# Antibody edits against a Nostocales carrier domain-containing protein

The target was a carrier domain-containing protein from Nostocales, possibly a single domain of it: MSKIAFFTTYIQDEISKAIGINASELDVEMSLNYLGLDSLIAVKLRNKFRKDLELDIPAVKFLEDTNVANLAILVNDLSENADSKIKNDDEWLEGEL

The starting antibody Fv, numbered sequentially along each chain, was: VH: QVQLQESGPGLVKPSETLSLTCTVSGFSISGESWHWVRQAPGKGLEWLGVIYTTRIIFYNTPFTSRLTISVDTSKNQFSLKLSSVTAADTAVYYCARGPLILPDHWGQGTLVTVSS VL: EIVLTQSPDFQSVTPKEKVTITCRASQSVSSWLHWYQQKPDQSPKLLIKHASTLLSGIPSRFSGSGSGTDFTLTINSLEAEDAATYYCQQGISMPLTFGQGTKLEIK

Modelled complex:
Amino acid sequence: MSKIAFFTTYIQDEISKAIGINASELDVEMSLNYLGLDSLIAVKLRNKFRKDLELDIPAVKFLEDTNVANLAILVNDLSENADSKIKNDDEWLEGEL
Amino acid sequence: QVQLQESGPGLVKPSETLSLTCTVSGFSISGESWHWVRQAPGKGLEWLGVIYTTRIIFYNTPFTSRLTISVDTSKNQFSLKLSSVTAADTAVYYCARGPLILPDHWGQGTLVTVSS
Amino acid sequence: EIVLTQSPDFQSVTPKEKVTITCRASQSVSSWLHWYQQKPDQSPKLLIKHASTLLSGIPSRFSGSGSGTDFTLTINSLEAEDAATYYCQQGISMPLTFGQGTKLEIK
Repeated sequence: MSKIAFFTTYIQDEISKAIGINASELDVEMSLNYLGLDSLIAVKLRNKFRKDLELDIPAVKFLEDTNVANLAILVNDLSENADSKIKNDDEWLEGEL
Repeated sequence: QVQLQESGPGLVKPSETLSLTCTVSGFSISGESWHWVRQAPGKGLEWLGVIYTTRIIFYNTPFTSRLTISVDTSKNQFSLKLSSVTAADTAVYYCARGPLILPDHWGQGTLVTVSS
Repeated sequence: EIVLTQSPDFQSVTPKEKVTITCRASQSVSSWLHWYQQKPDQSPKLLIKHASTLLSGIPSRFSGSGSGTDFTLTINSLEAEDAATYYCQQGISMPLTFGQGTKLEIK
């Protein structure tokens, strides 16, 4: 499994769980704007990435006009950057949610 | 306090299936990542695989045809099955919890010997 | 697969001395390099994550440095209880891999 395929599957699963649908119902190219993600869900997703992957993804990235496939590319790019290592929660602006 | 305990037969015959269970107490296994790592006597650590969901499972390359890792959430357990074992599979087997990329909390380990 | 090569394989050391163990990756692992301690007949214990982040409860005499392919674990003033085998582990790609280990003994 490639890193992009792994991140795509992980993001699809976590978003699907957060909004209460099966992963098979979430097309990875579908705009997340149609799903009604809110700031609470975005914070939960950010915290899950920190816990599971030790990656520090801004919560706002889940609220932008994007999809699972594009998030997977972003997350892969961050995972290969030295600056993407885990940071404390107090290094984030609460206003991002 | 979270505790991980490996259990299973200490002796397995060649060509049979090695089967181990890791019992997790003090913590739910749902939403967590679970690793198996082994160590042959006098040797180093060898990562076997990790499970997060039935769709997110990684096996180390030499084991992809012989290894199955699974979770039973009703029993708060996860398991390892390694088929067609040989003497080369004799090792201490550890279960561990942690991020998908970082096993950080380990069980005590259990020795499994493959011998006639 | 990313190969981690530790050096030395074995070192006999005197208490209070500074000890340096190296880990070299066959390709860049960025900062996704972790260090474990395994005392005889015990499970591995995570000491340092992400090259340099010391885990809670680990004595401050332990430190880690490096990025990319070359990493160092340092024990600034060795204590007798530090006699153990030390492993590096990369977490940038699957499969996860460990170095072959460095065994420290007290003279």

All structures and outcomes here were computed rather than measured, so read each effect on binding as a prediction.

## The CDR-H2 and CDR-H3 loops

Round 1 combined heavy-chain Y52N with light-chain S30Y and W32R. Y52 had packed against target Y10 and hydrogen-bonded to E14, K48 and D52. S30 and W32 had bonded to the target backbone, with W32 also resting on target E54 and L55. The set appeared inconsequential for predicted binding, so the start remained the baseline. The pose shifted, N52 kept bonds to target E14 and D52, Y30 reached target E80, and R32 found the target backbone. New hydrogen bonds from neighboring residues may have offset the losses.

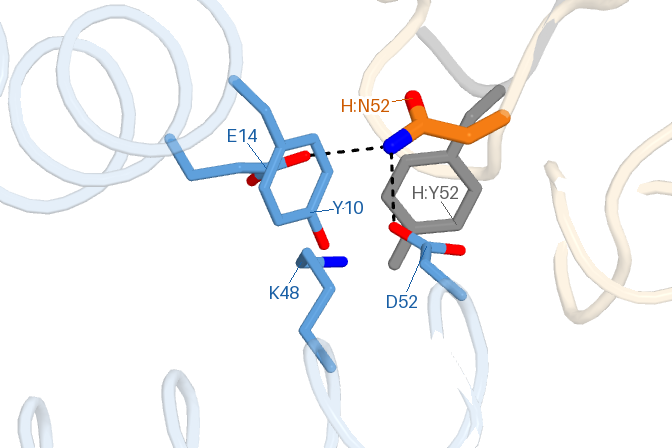
Heavy-chain Y52N, with the old binder laid onto the new pose: old side chain gray, new one orange, and target Y10, E14, K48 and D52 blue. Throughout, dashed lines are the polar contacts of just the one model drawn; the description keeps to bonds found in a majority of the models.

Round 2 tried heavy-chain L102R, where the leucine had only grazed target E54. Taken on its own, it appeared to disfavor modeled binding and was dropped. The arginine formed a salt bridge with target E54, but heavy-chain D104 now sat near that same negative charge, and heavy-chain Y52 lost its bond to target D52. Those costs may have outweighed the bridge.

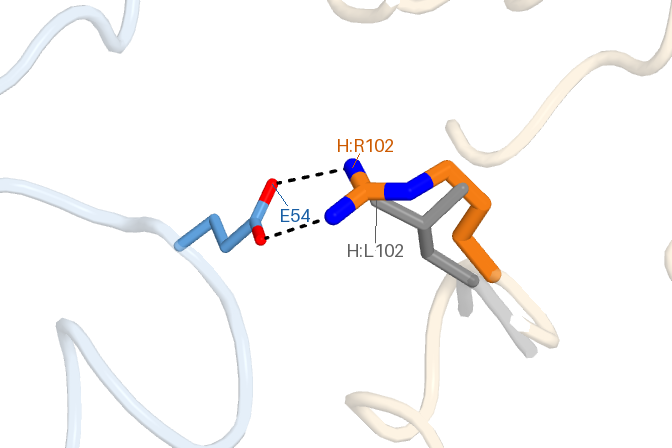
Heavy-chain L102R beside target E54.

Round 3 made one edit, heavy-chain T54E, at a position with no consistent target contact. The predicted outcome was an improvement, and this became the baseline. The glutamate found no steady partner either. Light-chain H50 gained contact with target K85, but the contacts did not clearly explain the result.

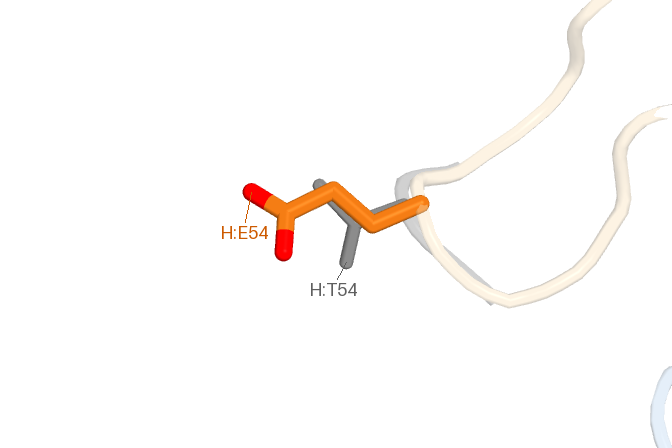
Heavy-chain T54E, with no target residue close enough to draw.

## Around target F6 and E54

Round 4 brought together heavy-chain G31S and L100N and light-chain S31D. The G31 backbone had bonded to target K48 and K51, L100 had nestled against target F6 and L53, and light-chain S31 had brushed target A82. The trio appeared strongly detrimental to predicted binding and was discarded. No reliable pose emerged. A polar asparagine would suit that hydrophobic patch poorly, though any of the edits could have contributed.

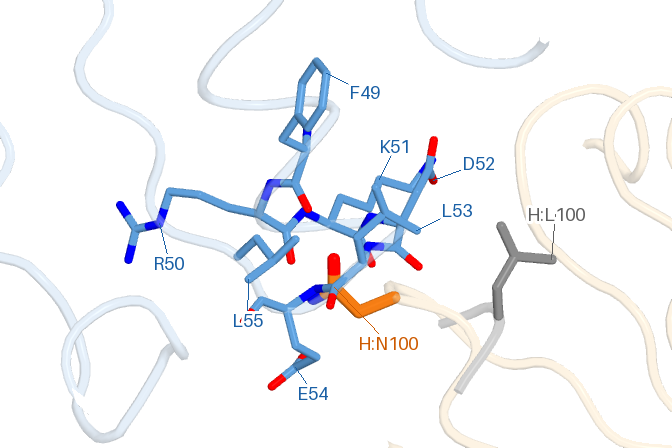
Heavy-chain L100N laid onto the earlier pose, near target D52, L53 and E54.

Round 5 tested heavy-chain I56A and P103F with light-chain W32Y. I56 had covered target F6, T9 and Y10, P103 had lacked a steady contact, and W32 had lain against target E54, L55, S79 and K85. Taken together, the edits appeared to sharply disfavor modeled binding, and the baseline held. The variant could not be placed confidently. Shrinking two packing side chains at once was a plausible cause.

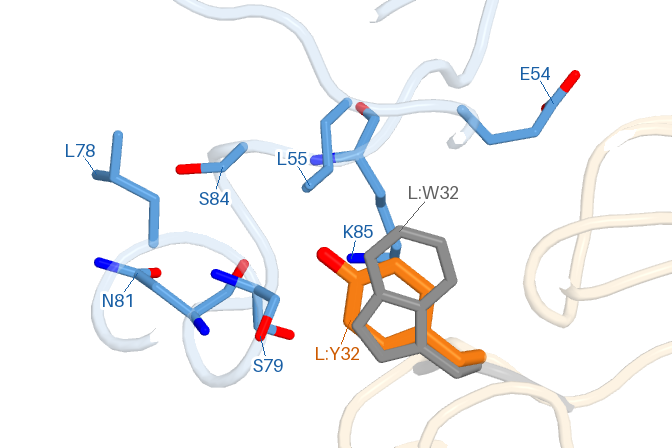
Light-chain W32Y laid onto the earlier pose, near target E54, L55, S79 and K85.

Round 6 repeated heavy-chain L102R, now alongside the retained T54E, where the leucine packed against target E54. The predicted outcome was again a decline, and the edit was left out. The arginine bridged to target E54, but light-chain K49 lost its own bridge to that residue and heavy-chain I101 lost its packing there. The new charge pair seemingly just displaced an existing one.

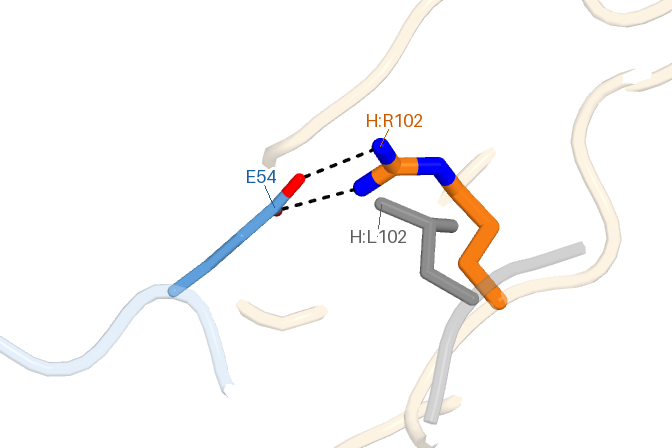
Heavy-chain L102R and target E54.

Round 7 joined heavy-chain F58G to light-chain S31G and H50T. F58 had leaned on target M1 and F6, S31 had skimmed target A82, and H50 had hydrogen-bonded to target E54 and touched K85. The combination appeared highly detrimental to computed binding and was set aside. Without a trustworthy pose, the loss of two contacting rings was only a likely explanation.

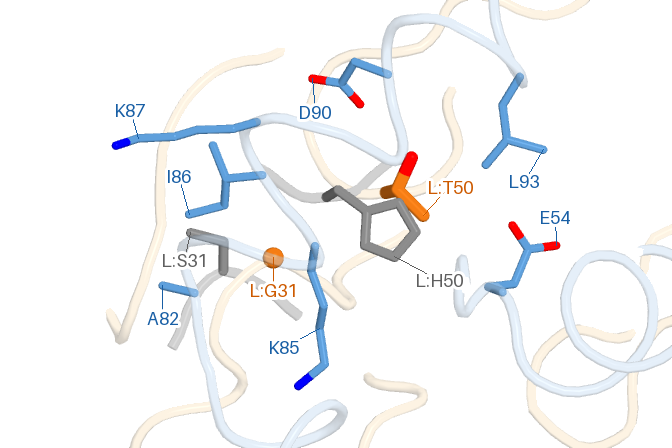
Light-chain H50T and S31G, with target residues including E54, A82 and K85.

Round 8 introduced heavy-chain E32I and L100Y and light-chain I92G. E32 had formed a salt bridge with target K51, L100 had sat on target F6 and L53, and the I92 backbone had bonded to target K3. As a group, they appeared to weaken predicted binding greatly and were not kept. Y100 preserved the leucine's contacts and added target F7, but I32 and G92 hardly reached the target. Losing their polar links may have cost more than the larger ring could repay.

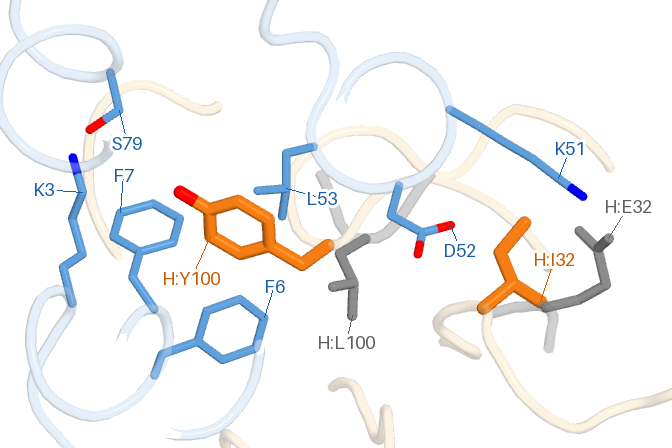
Heavy-chain L100Y and E32I, with target F6, F7, K51, D52 and L53.

Round 9 made the single edit heavy-chain I56T, at the isoleucine covering target F6, T9 and Y10. The result for modeled binding was a decline, so isoleucine stayed. Threonine gave up that packing for a hydrogen bond to target D13. This was probably a poor trade, since an exposed hydrogen bond competes with water.

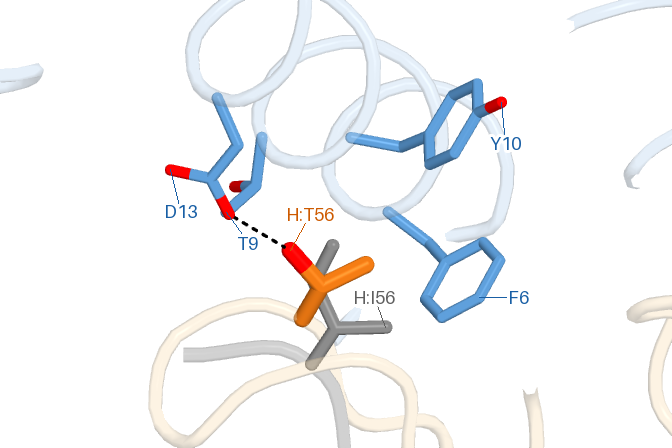
Heavy-chain I56T among target F6, T9, Y10 and D13.

## Target E14, K17 and D52, and the CDR-L3 loop

Round 10 combined heavy-chain Y52K, R55G and L102R. Y52 had hydrogen-bonded to target E14, K48 and D52, R55 had paired with target D13 and contacted T9 and Q12, and L102 had rested on target E54. The set appeared strongly beneficial to predicted binding and became the baseline. K52 formed salt bridges with both target E14 and D52, despite the nearby target K17 and K48. G55 made little contact, R102 bridged to target E54, and the backbone of heavy-chain E54 gained a bond to target K17. A positive charge between two acids offered a likely explanation, perhaps helped by glycine's flexibility.

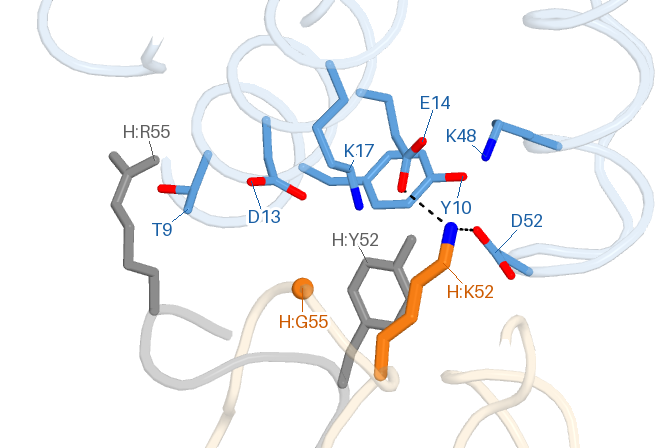
Heavy-chain Y52K and R55G, with target D13, E14, K17, K48 and D52.

Round 11 tried heavy-chain K52Y, replacing the lysine between target E14 and D52. Taken on its own, the reversal appeared to disfavor computed binding heavily, and lysine was retained. Tyrosine merely packed against target D52, and the neighboring backbone bond to target K17 vanished. This singled out the lysine as important in this baseline, probably through its paired salt bridges.

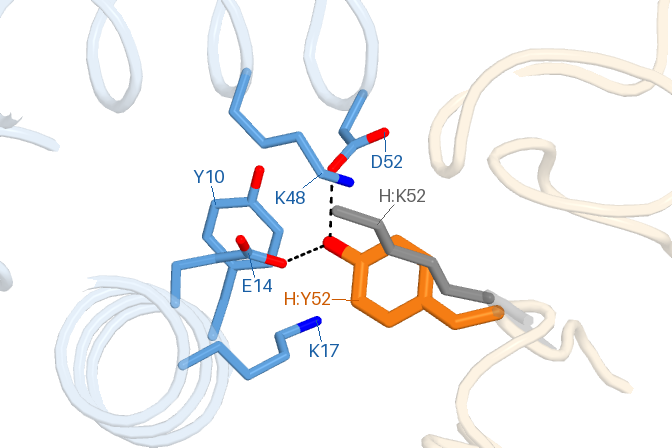
Heavy-chain K52Y, with target Y10, E14, K17, K48 and D52.

Round 12 made the edit light-chain M94L, where methionine touched target F6. Predicted binding was essentially unchanged, as was the baseline. Leucine made the same contact, suggesting that either hydrophobic side chain could serve.

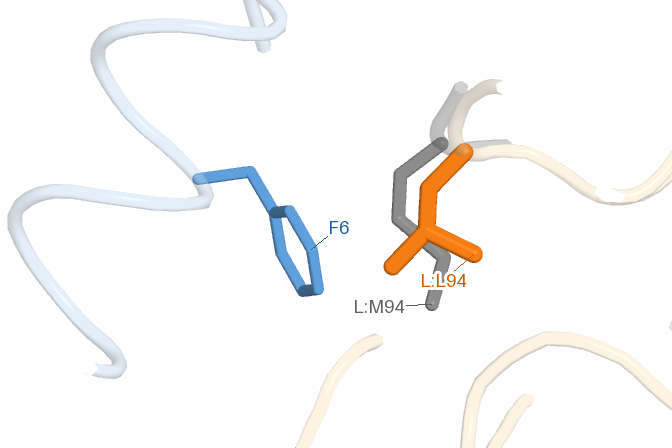
Light-chain M94L beside target F6.

Round 13 tested heavy-chain E54R, at the glutamate whose backbone bonded to target K17. The edit appeared detrimental to modeled binding and was dropped. The backbone bond survived, so the contacts did not explain the decline. Because glutamate had also beaten threonine here, a longer-range preference for negative charge was possible.

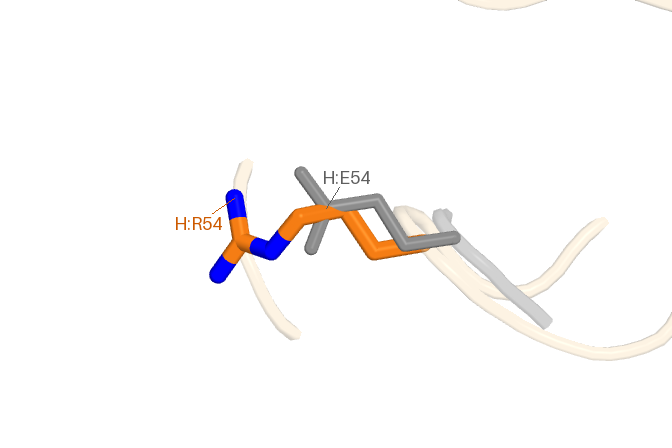
Heavy-chain E54R, with no target residue near enough to draw.

## CDR-H3 and the light-chain loops

Round 14 grouped heavy-chain E32D and I101W with light-chain M94N. E32 had paired with target K51, I101 had packed against target L53 and E54, and M94 had touched target F6. Together they appeared to disfavor predicted binding severely and were discarded. D32 kept the salt bridge, but W101 moved to target F6, N94 lost steady contact, and heavy-chain L100 came away from target L53. Disturbed hydrophobic packing seemed the likeliest cause.

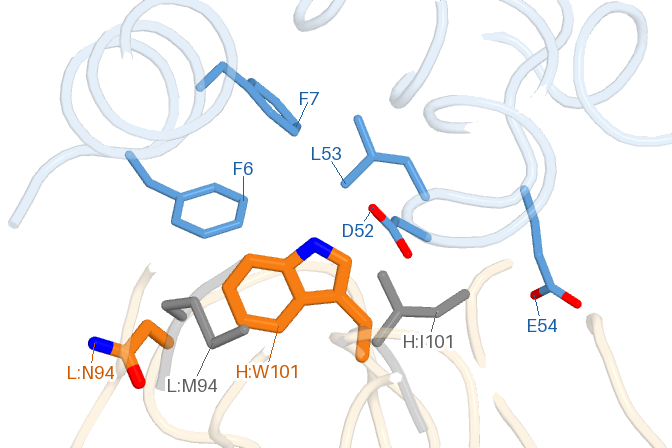
Heavy-chain I101W and light-chain M94N, with target F6, F7, L53 and E54.

Round 15 introduced heavy-chain L100N with light-chain I92E and M94Q. L100 had packed against target Y10, D52 and L53, I92 against target K3, and M94 against target F6. The computed outcome was a steep decline, leaving the baseline in place. E92 gained a salt bridge to target K3 but approached the like-charged target E80, while Q94 still touched target F6. N100 kept only its backbone bond to target D52. As in round 4, losing the leucine was a suspect, though never tested alone.

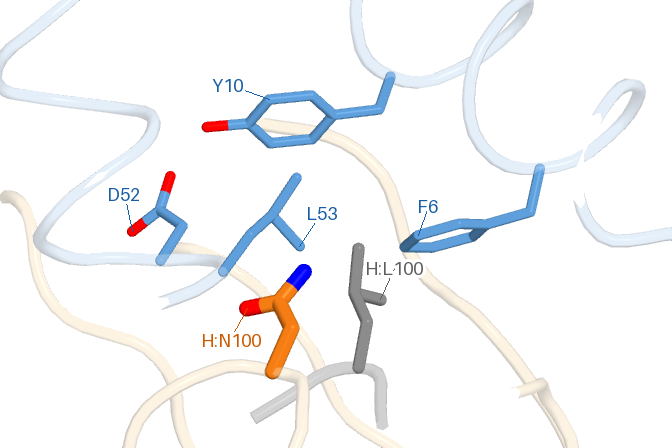
Heavy-chain L100N among target F6, Y10, D52 and L53.

Round 16 combined heavy-chain F58V with light-chain S30V and S31M. F58 had contacted target M1 and F6, S30 had rested on target E80, and S31 had scarcely reached target A82. The set appeared beneficial to predicted binding and was kept. V58 and V30 held on to target F6 and E80 respectively, M31 settled against target A82, and heavy-chain I56 and L100 regained target F6. Better nonpolar packing probably helped, but no single edit could take the credit.

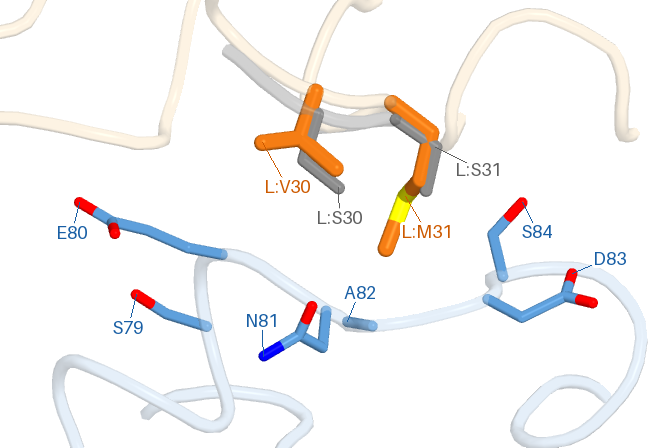
Light-chain S30V and S31M, with target S79, E80, A82 and S84.

## The whole interface

The round 16 design was the best overall, with predicted binding far better than the start. It carried heavy-chain Y52K, T54E, R55G, F58V and L102R, plus light-chain S30V and S31M.

Its sequence was: VH: QVQLQESGPGLVKPSETLSLTCTVSGFSISGESWHWVRQAPGKGLEWLGVIKTEGIIVYNTPFTSRLTISVDTSKNQFSLKLSSVTAADTAVYYCARGPLIRPDHWGQGTLVTVSS VL: EIVLTQSPDFQSVTPKEKVTITCRASQSVVMWLHWYQQKPDQSPKLLIKHASTLLSGIPSRFSGSGSGTDFTLTINSLEAEDAATYYCQQGISMPLTFGQGTKLEIK

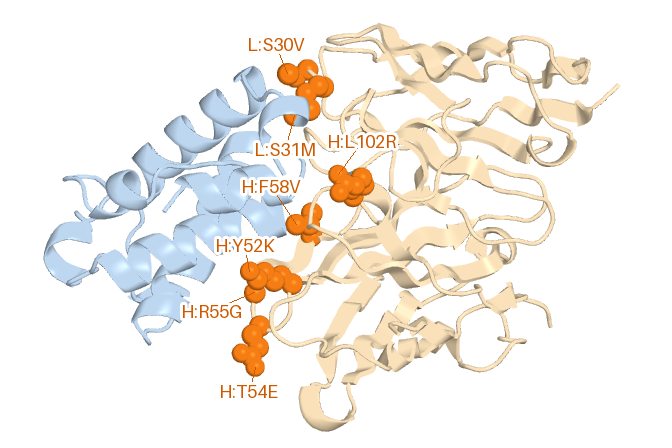
The final complex, with the target pale blue, the binder pale orange, and side chains that differ from the start as orange spheres.

The predictions favored a binder that paired well-placed charges with hydrophobic packing. The clearest preference was lysine at heavy-chain 52, between target E14 and D52. Glutamate was preferred at heavy-chain 54, and heavy-chain E32 supplied a salt bridge to target K51.

Over target F6, Y10 and L53, the predictions favored aliphatic side chains: heavy-chain I56, V58, L100 and I101, with methionine or leucine at light-chain 94. Light-chain W32 and H50 held target E54, while light-chain V30 and M31 covered target E80 and A82. Most of these positions were edited only in groups, so their individual preferences were less certain.

The models argued against polar replacements on the hydrophobic patch, shrinking several packing residues at once, and arginine at heavy-chain 54. Nor did an extra salt bridge guarantee a gain: heavy-chain L102R lowered predicted binding both times it was tried alone, and was carried forward only with other edits. The predictions favored weighing each new contact against whatever it displaced.